Designing a minibinder against a diatom COQ10 START domain protein

How can a small, acid-rich protein hold a surface that mixes greasy side chains, exposed loop backbone and charged groups? Each feature asks for different chemistry, and a polar group buried without a partner is costly. The target is a coenzyme Q-binding protein COQ10 START domain-containing protein from Bacillariophyta, and the binder is a 67-residue minibinder. All structures and effects described here come from computer prediction, not measurement.

Target sequence: MSRHNISHRTVINAPVDRVWSEIIDLPAWKEWNRWTTLEVVEEQDVAKKPSTGAKGKLRASYKGDGKWETFDFTFGTVNNEDRVLTWTGKVGGGLLFSGVHTMRLEQVGAIDELDAMSSSSRTILIHEERFGGLLPRLGLGLPYKQLKRNYLQMNQSLKKYVEDSIVSCAVDAQR

Starting binder: SPSEEDKEELKDILKERFGLTDEEVAAVLSASDDDDDDDDDDEEEDKAASAFPMIVRKVNASKAASQ

Here is the predicted structure of the unmutated complex.
């Protein structure tokens, strides 16, 4: 059991499928995410969407300052119906370190029942990581407090990115 | 303290399985201390945050040699 596990819930004032479309658009992450990018290269092309079991390179900037460190990762669950995305990083086969990262979306159903097409729809982003291995158990290897702050900032940045785009559409539609 | 056994196990694994030197092991054990000396300035890169890339490099080098 690691005491450094991270869990954040963030309300995004947008339809769940709009938020999901941004999460699974891997090349677009750089537009809102200053801390992490995920890249999968399959044969000769960069993958645009996650797929279960795909392996790739995770790039992390702990200060969000353009200084990147690169690590191997593997996508786990990629479920478009349930809007669950997970990916895993391991060091020493998990003996030294493992991290299972999750982004999961929930639609606020009571708000959506009357206005399925409404821009007032709301999404709950659940953003978590569970750590394992000797390094996290001892509080070593990673800046866990900084990561906790970074993941909240990631959520806020995605929230702003998506919500700003919806406001722009609403303004245009009123013409 | 209960973590002393885990710390000794970590030292042994790093040295015996992954070939880290005593100096590199000491760097791992001093990284991410709770003292949180955050030098937000133009100082050199945060040493606590940099231990993980060194660990990954050493583990990957050992993995490649065993393939």
């Amino acid at each position: 059991m690691s005491r450094h596990n991270i869990s954040h819930r963030t309300v995004i004032n947008a339809p769940v499928d709009r938020v999901w479309s941004e999460i699974i658009d891997l090349p677009a992450w750089k537009e809102w995410n200053r801390w992490t990018t995920l890249e999968v290269v399959e044969e000769q092309d960069v993958a645009k969407k996650p797929s279960t079991g795909a392996k790739g390179k995770l790039r992390a900037s702990y200060k969000g300052d353009g200084k990147w460190e690169t690590f191997d990762f593997t996508f786990g669950t990629v479920n478009n119906e349930d809007r669950v995305l997970t990916w895993t990083g391991k060091v020493g086969g998990g003996l030294l370190f493992s991290g299972v990262h999750t982004m999961r979306l929930e639609q606020v159903g009571a708000i959506d029942e009357l206005d399925a097409m409404s821009s007032s729809s709301r999404t709950i982003l659940i953003h978590e990581e569970r750590f394992g291995g000797l390094l996290p158990r001892l509080g070593l290897g990673l800046p866990y407090k900084q990561l906790k702050r970074n993941y909240l900032q990631m959520n806020q940045s995605l929230k702003k990115y998506v919500e700003d785009s919806i406001v722009s559409c609403a303004v245009d539609a009123q013409r | 303290s209960p973590s002393e056994e885990d710390k000794e196990e970590l030292k042994d694994i790093l040295k015996e399985r992954f070939g880290l030197t005593d100096e590199e092991v000491a760097a791992v054990l001093s990284a991410s201390d709770d003292d949180d000396d955050d030098d937000d300035d133009d100082e050199e890169e945060d040493k606590a945050a940099s231990a993980f890339p060194m660990i990954v490099r050493k583990v990957n080098a050992s993995k490649a040699a065993s393939q």

The binder's first helix initially lies against target Leu134, Leu135 and Leu138. A short second helix and an acidic loop lead to the third helix, where binder Phe52 sits among target Phe71, Val91, Phe97, Gly141 and Leu142. Substitutions always refer to the binder, and each variant is made from, and compared with, the best design so far.

If Phe18Tyr + Asp40Pro were the only difference from the starting design, would predicted binding remain the same?

Result: No, it would increase, and both substitutions are carried forward. In the first helix, Tyr18 rests against target Leu96 just as phenylalanine does. Loop position 40 has no lasting target contact before or after. Proline may stiffen the loop, but the contacts do not explain the gain.

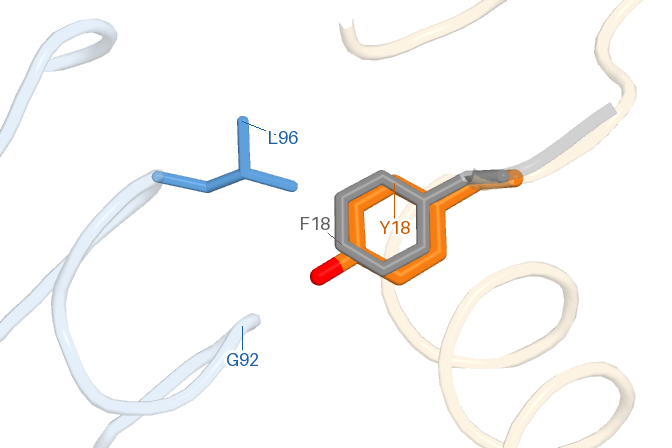
Phe18Tyr near target Gly92 and Leu96, with the old side chain gray, the new one orange and target residues blue. Dashes in these pictures mark polar contacts in a single prediction; only those that persist from model to model count as bonds in the text.

Is Leu10Phe + Ala49Arg predicted to be deleterious to binding?

Result: Yes, severely, and the binder can no longer be placed reliably. Leu10 normally nestles among target Leu134, Leu135 and Leu138, while Ala49 in the third helix only grazes target Pro143. Both replacements are bulkier, so either could crowd the interface.

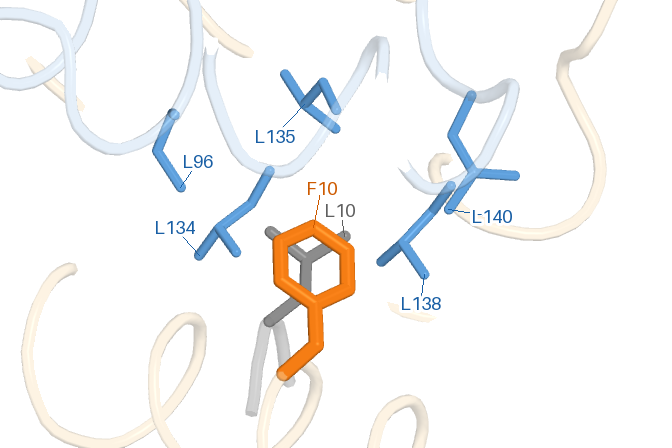
Leu10Phe with target Leu96, Leu134, Leu135, Leu138 and Leu140.

Is the Tyr18Leu + Asp35Glu variant expected to bind worse than the best design so far?

Result: Yes, much worse. Leu18 hardly reaches target Leu96, and binder Leu14 loses its contact there too. In the loop, Glu35 lacks the salt bridge that aspartate makes to target Lys145. An aromatic ring may cover Leu96 better, though the two effects cannot be separated.

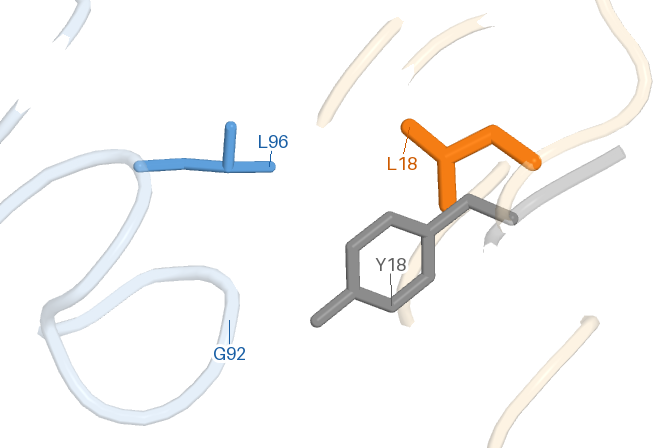
Tyr18Leu beside target Gly92 and Leu96.

Would Glu9Met + Val28Pro hurt how this binder sticks to the target?

Result: Yes, it is predicted to hurt. Met9 keeps glutamate's contact with target Leu134, and position 28 remains at the fringe of the interface, near target Leu140. The contacts say little, but proline lacks a backbone NH and may disturb the second helix.

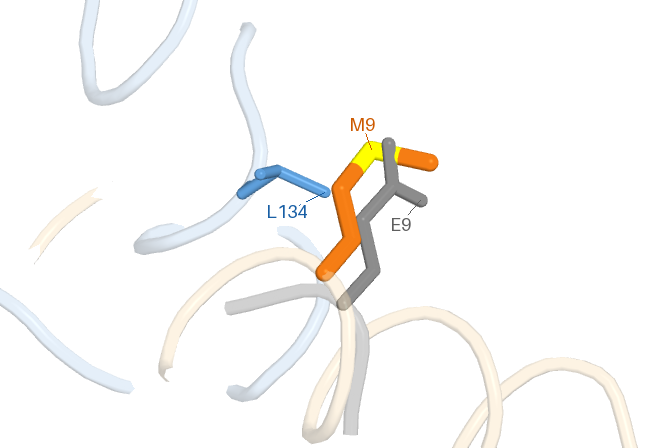
Glu9Met next to target Leu134.

If Asp35Gln + Val56Trp were the only difference, would predicted binding remain the same?

Result: Yes, about the same, so neither is kept. Val56 in the third helix touches target Phe71, and tryptophan spreads further, onto Asp72, Gly89, Lys90 and Val91. Gln35 gives up the salt bridge to target Lys145, while other bridges form elsewhere. That bridge thus appears dispensable, which casts suspicion on Tyr18Leu in the earlier pair.

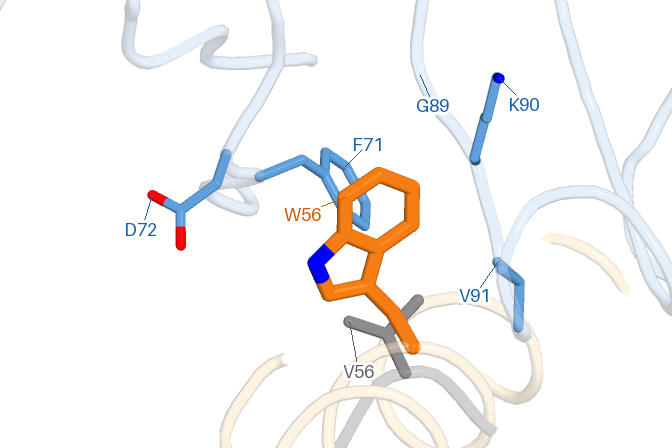
Val56Trp against target Phe71, Asp72, Gly89, Lys90 and Val91.

Is Asp46Gln + Phe52Ala deleterious to modelled binding?

Result: Yes, strongly, and no trustworthy bound arrangement emerges. Asp46 in the third helix has no persistent target contact to lose, whereas Phe52 fills the hydrophobic pocket lined by target Phe71, Val91, Phe97 and Leu142. A methyl group would leave that space largely empty, making Phe52Ala the likelier cause.

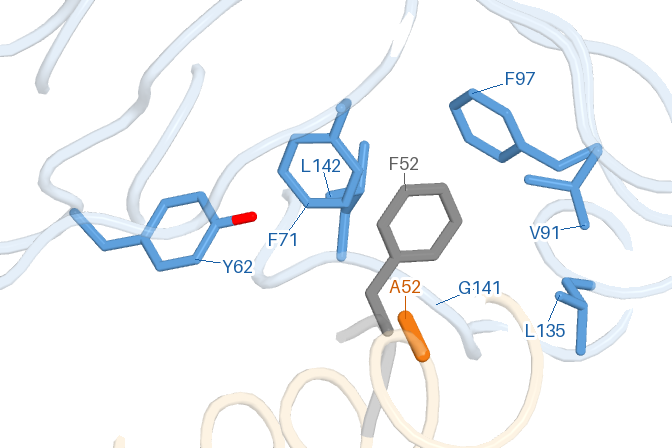
Phe52Ala amid target Tyr62, Phe71, Val91, Phe97, Leu135, Gly141 and Leu142.

Is the Phe52Tyr + Ile55Val variant predicted to be worse at binding?

Result: Yes, far worse. Tyr52 occupies the same pocket, but the backbone hydrogen bond to target Gly141 disappears. The shorter Val55 only brushes target Leu135, against which isoleucine sits firmly. A hydroxyl in greasy surroundings and looser packing nearby could each contribute.

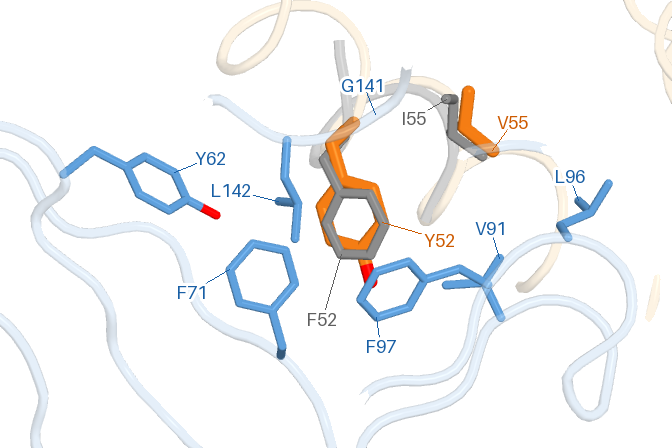
Phe52Tyr + Ile55Val with target Tyr62, Phe71, Val91, Leu96, Phe97, Gly141 and Leu142.

Would Asp6Leu + Pro53Met hurt the binder's hold on the target?

Result: No, it should help, and this becomes the best design so far. In the first helix, Leu6 gives up aspartate's salt bridge to target Arg137 and its contact with Leu134, lying instead against Arg137 and Leu138. Met53 keeps proline's contact with target Glu69 and also reaches Phe71. Added nonpolar contact or a more regular third helix could explain the gain.

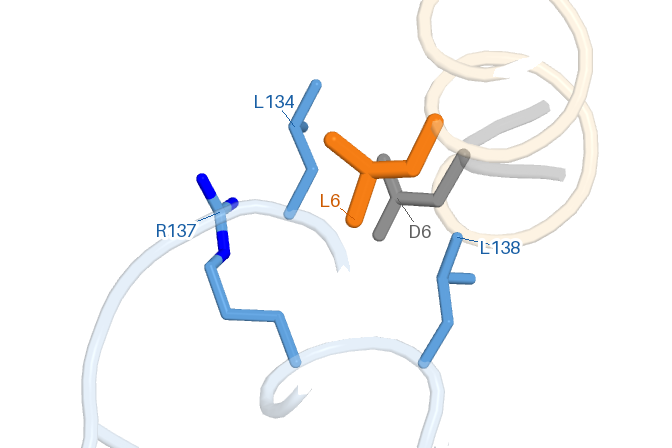
Asp6Leu beside target Leu134, Arg137 and Leu138.

If Asp33Pro + Glu45Gln were the only difference, would computed binding remain the same?

Result: No, it would increase, and both are carried forward. Loop residue Asp33 has no regular partner, but proline settles against target Tyr144. In the third helix, Gln45 stays on target Pro143 and Gln146, exchanging a salt bridge with Arg149 for a hydrogen bond to the Gln146 backbone. Either substitution could be responsible.

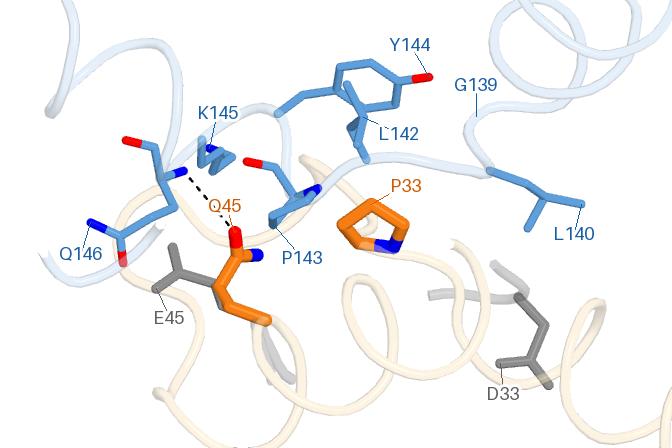
Asp33Pro + Glu45Gln along target Gly139, Leu140 and Leu142 through Gln146.

Is Leu6Met + Glu9Lys expected to be deleterious to binding?

Result: No, it is roughly neutral and is not adopted. Met6 adds contact with target Leu134, and Lys9 touches that leucine just as glutamate does. Binder Ser32 and Pro40 lose contacts elsewhere. Position 9 probably works through its carbon stem more than its charge.

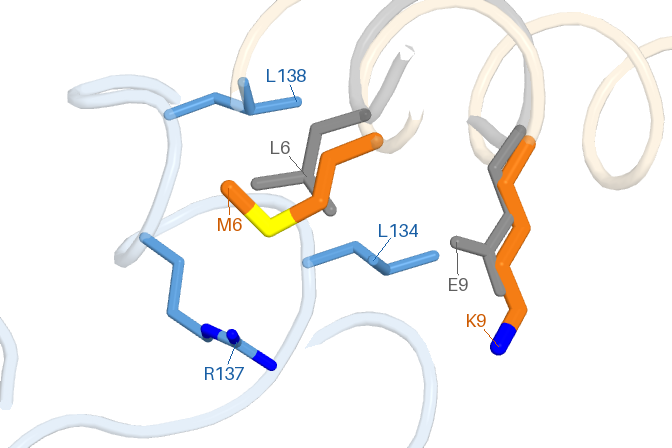
Leu6Met + Glu9Lys near target Leu134, Arg137 and Leu138.

Is the Ser3Lys + Leu6Trp + Gln45Glu + Ala49His variant worse at binding?

Result: No, it is predicted to be better, and all four are kept. In the first helix, Lys3 lies on target Leu138, which serine scarcely meets, and Trp6 extends leucine's coverage to Leu134. His49 retains alanine's contacts with target Tyr62 and Pro143, reaches Leu142, and hydrogen bonds to Glu69 and the Gly141 backbone.

The restored Glu45 now hydrogen bonds to the backbone of target Tyr144, Lys145 and Gln146. These begin a helix, where free NH groups suit a carboxylate. Glutamate lacks these bonds in the earlier design, so its surroundings probably matter, and no single substitution can take the credit.

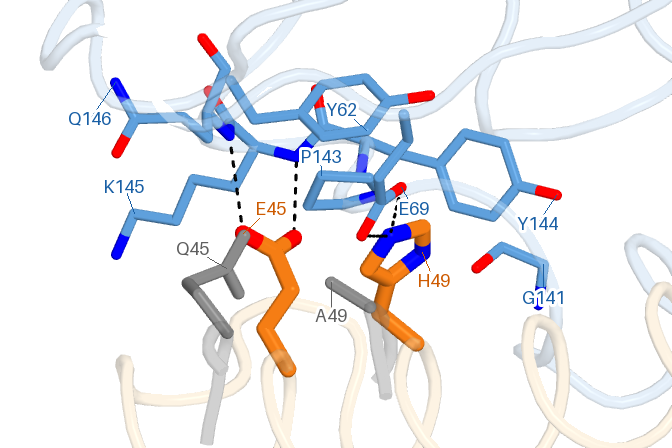
Gln45Glu + Ala49His with target Tyr62, Glu69, Gly141 and Pro143 through Gln146.

Would Trp6Leu + Glu45Lys hurt how the binder sticks?

Result: Yes, it is predicted to hurt a great deal. Leu6 loses touch with target Leu134. Lys45 hydrogen bonds to target Gln146 but gives up glutamate's hold on the helix backbone and brings positive charge close to Arg149. Since leucine serves at position 6 in earlier designs, the charge reversal is the stronger suspect.

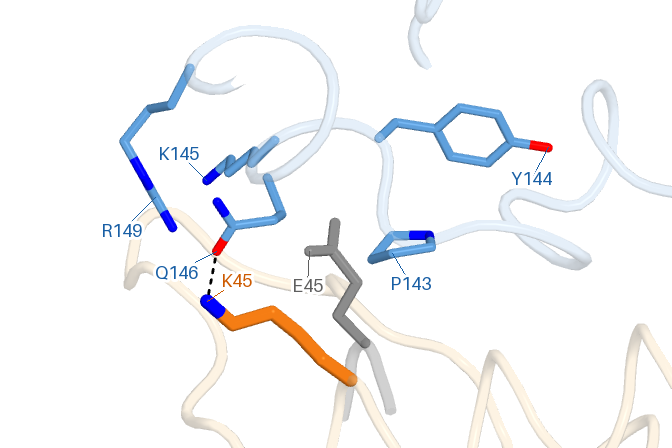
Glu45Lys facing target Pro143 through Gln146 and Arg149.

If Lys7Arg + Leu10Phe were the only difference, would predicted binding remain the same?

Result: No, it would fall sharply. Arg7 largely withdraws from target Leu138, where lysine rests. Phe10 keeps Leu135 and Leu138 and adds Leu140, yet binder Glu9 leaves target Leu134. Both variants containing Phe10 fare very badly, suggesting that the ring fits poorly, although neither tests it alone.

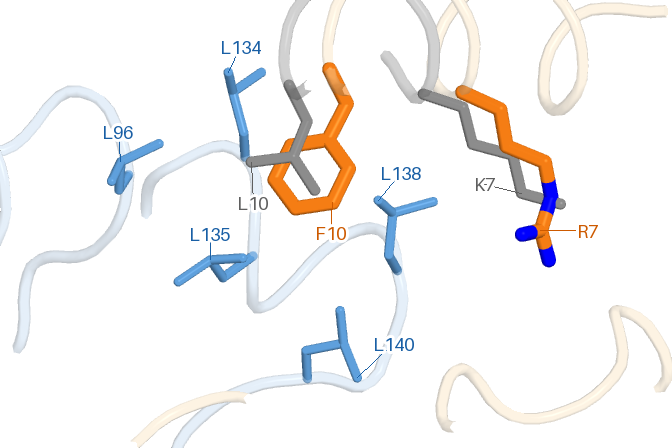
Lys7Arg + Leu10Phe with target Leu96, Leu134, Leu135, Leu138 and Leu140.

Is Asp39Glu + Glu45Asp deleterious to predicted binding?

Result: Yes, deleterious. Loop residue 39 switches its salt bridge from target Lys145 to Arg149. Asp45 keeps the negative charge but only skims target Pro143 and Gln146, and the backbone hydrogen bonds vanish. Aspartate is probably too short to reach them.

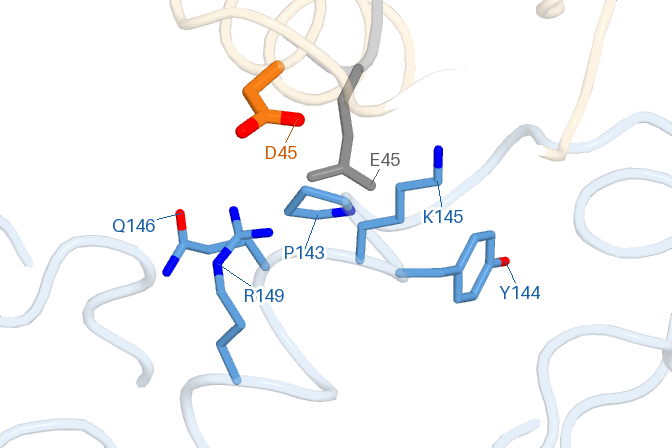
Glu45Asp near target Pro143 through Gln146 and Arg149.

Is the Asp39Glu + Glu45Lys variant expected to be worse at binding?

Result: Yes, worse. Glu39 again pairs with target Arg149 in place of Lys145, and Lys45 again sits near that arginine without glutamate's backbone bonds. Their loss is shared with the other recent variants at position 45, though Asp39Glu may also carry a cost.

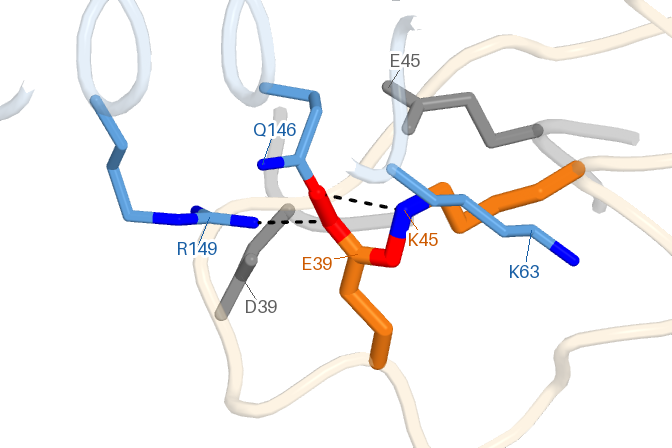
Asp39Glu + Glu45Lys with target Lys63, Gln146 and Arg149, the old binder laid onto the new pose.

Would Trp6Asp + Ala48Lys hurt the binder's grip?

Result: No, the prediction shows no real effect, and neither is kept. Asp6 still touches target Leu134 and Leu138 and regains the salt bridge to Arg137. In the third helix, Lys48 extends alanine's contact with target Leu140 to Gly141, while binder His49 loses some contacts. Position 6 apparently can work through either charge pairing or nonpolar bulk.

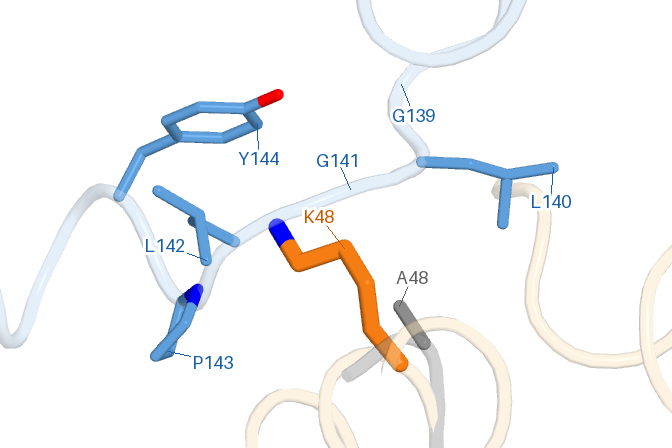
Ala48Lys along the target stretch from Gly139 to Tyr144.

If Val28Ile + Phe52Leu were the only difference, would modelled binding remain the same?

Result: No, it would decrease. Ile28, like valine, only grazes target Leu140. Leu52 keeps target Gly141 and Leu142 but loses Phe71, Val91, Phe97 and Leu135. Hydrophobicity alone seems insufficient here without the reach of the phenyl ring.

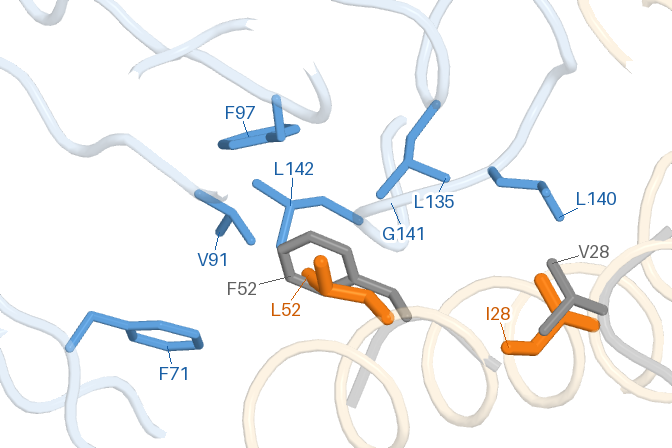
Val28Ile + Phe52Leu with target Phe71, Val91, Phe97, Leu135, Leu140, Gly141 and Leu142.

Is Ser32Val + Asp36Glu predicted to be deleterious to binding?

Result: No, it is about neutral and is not adopted. In the loop, Val32 replaces serine's hydrogen bond to the target Leu138 backbone with nonpolar contact, and still touches Leu140. Position 36 has no settled partner either way. The exchange at position 32 appears roughly even.

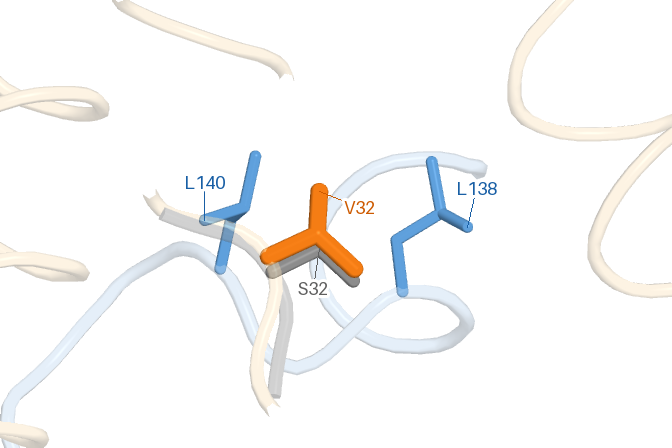
Ser32Val beside target Leu138 and Leu140.

The best design overall is the one produced by Ser3Lys + Leu6Trp + Gln45Glu + Ala49His. It is predicted to bind far better than the start, with a confidently modelled interface. It differs from the start by Ser3Lys + Asp6Trp + Phe18Tyr + Asp33Pro + Asp40Pro + Ala49His + Pro53Met, position 45 having returned to glutamate.

Final binder: SPKEEWKEELKDILKERYGLTDEEVAAVLSASPDDDDDDPDDEEEDKAHSAFMMIVRKVNASKAASQ

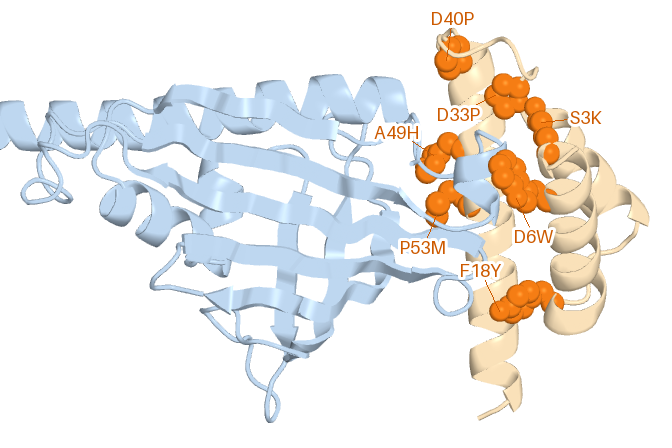
The whole final complex, with the target pale blue, the binder pale orange and side chains that differ from the start as orange spheres.

What does this target want? With the caution that every substitution comes with others, the predictions favor a hydrophobic anchor: phenylalanine at binder position 52 in the pocket around target Phe71, Val91 and Phe97, supported by Met53 and Ile55. They favor leucine at binder position 10 against target Leu135 and Leu138, and an aromatic ring at 18 over target Leu96. At the polar rim, they favor glutamate at 45 to meet the backbone of target Tyr144 to Gln146, and histidine at 49 to link target Glu69 and Gly141. Binder positions 6, 9, 32 and 56 appear more forgiving, and the best design carries loop prolines at 33 and 40.

The predictions argue against a smaller or hydroxylated side chain at binder position 52, phenylalanine at 10, leucine at 18, proline in the second helix, and a shortened or positively charged side chain at 45.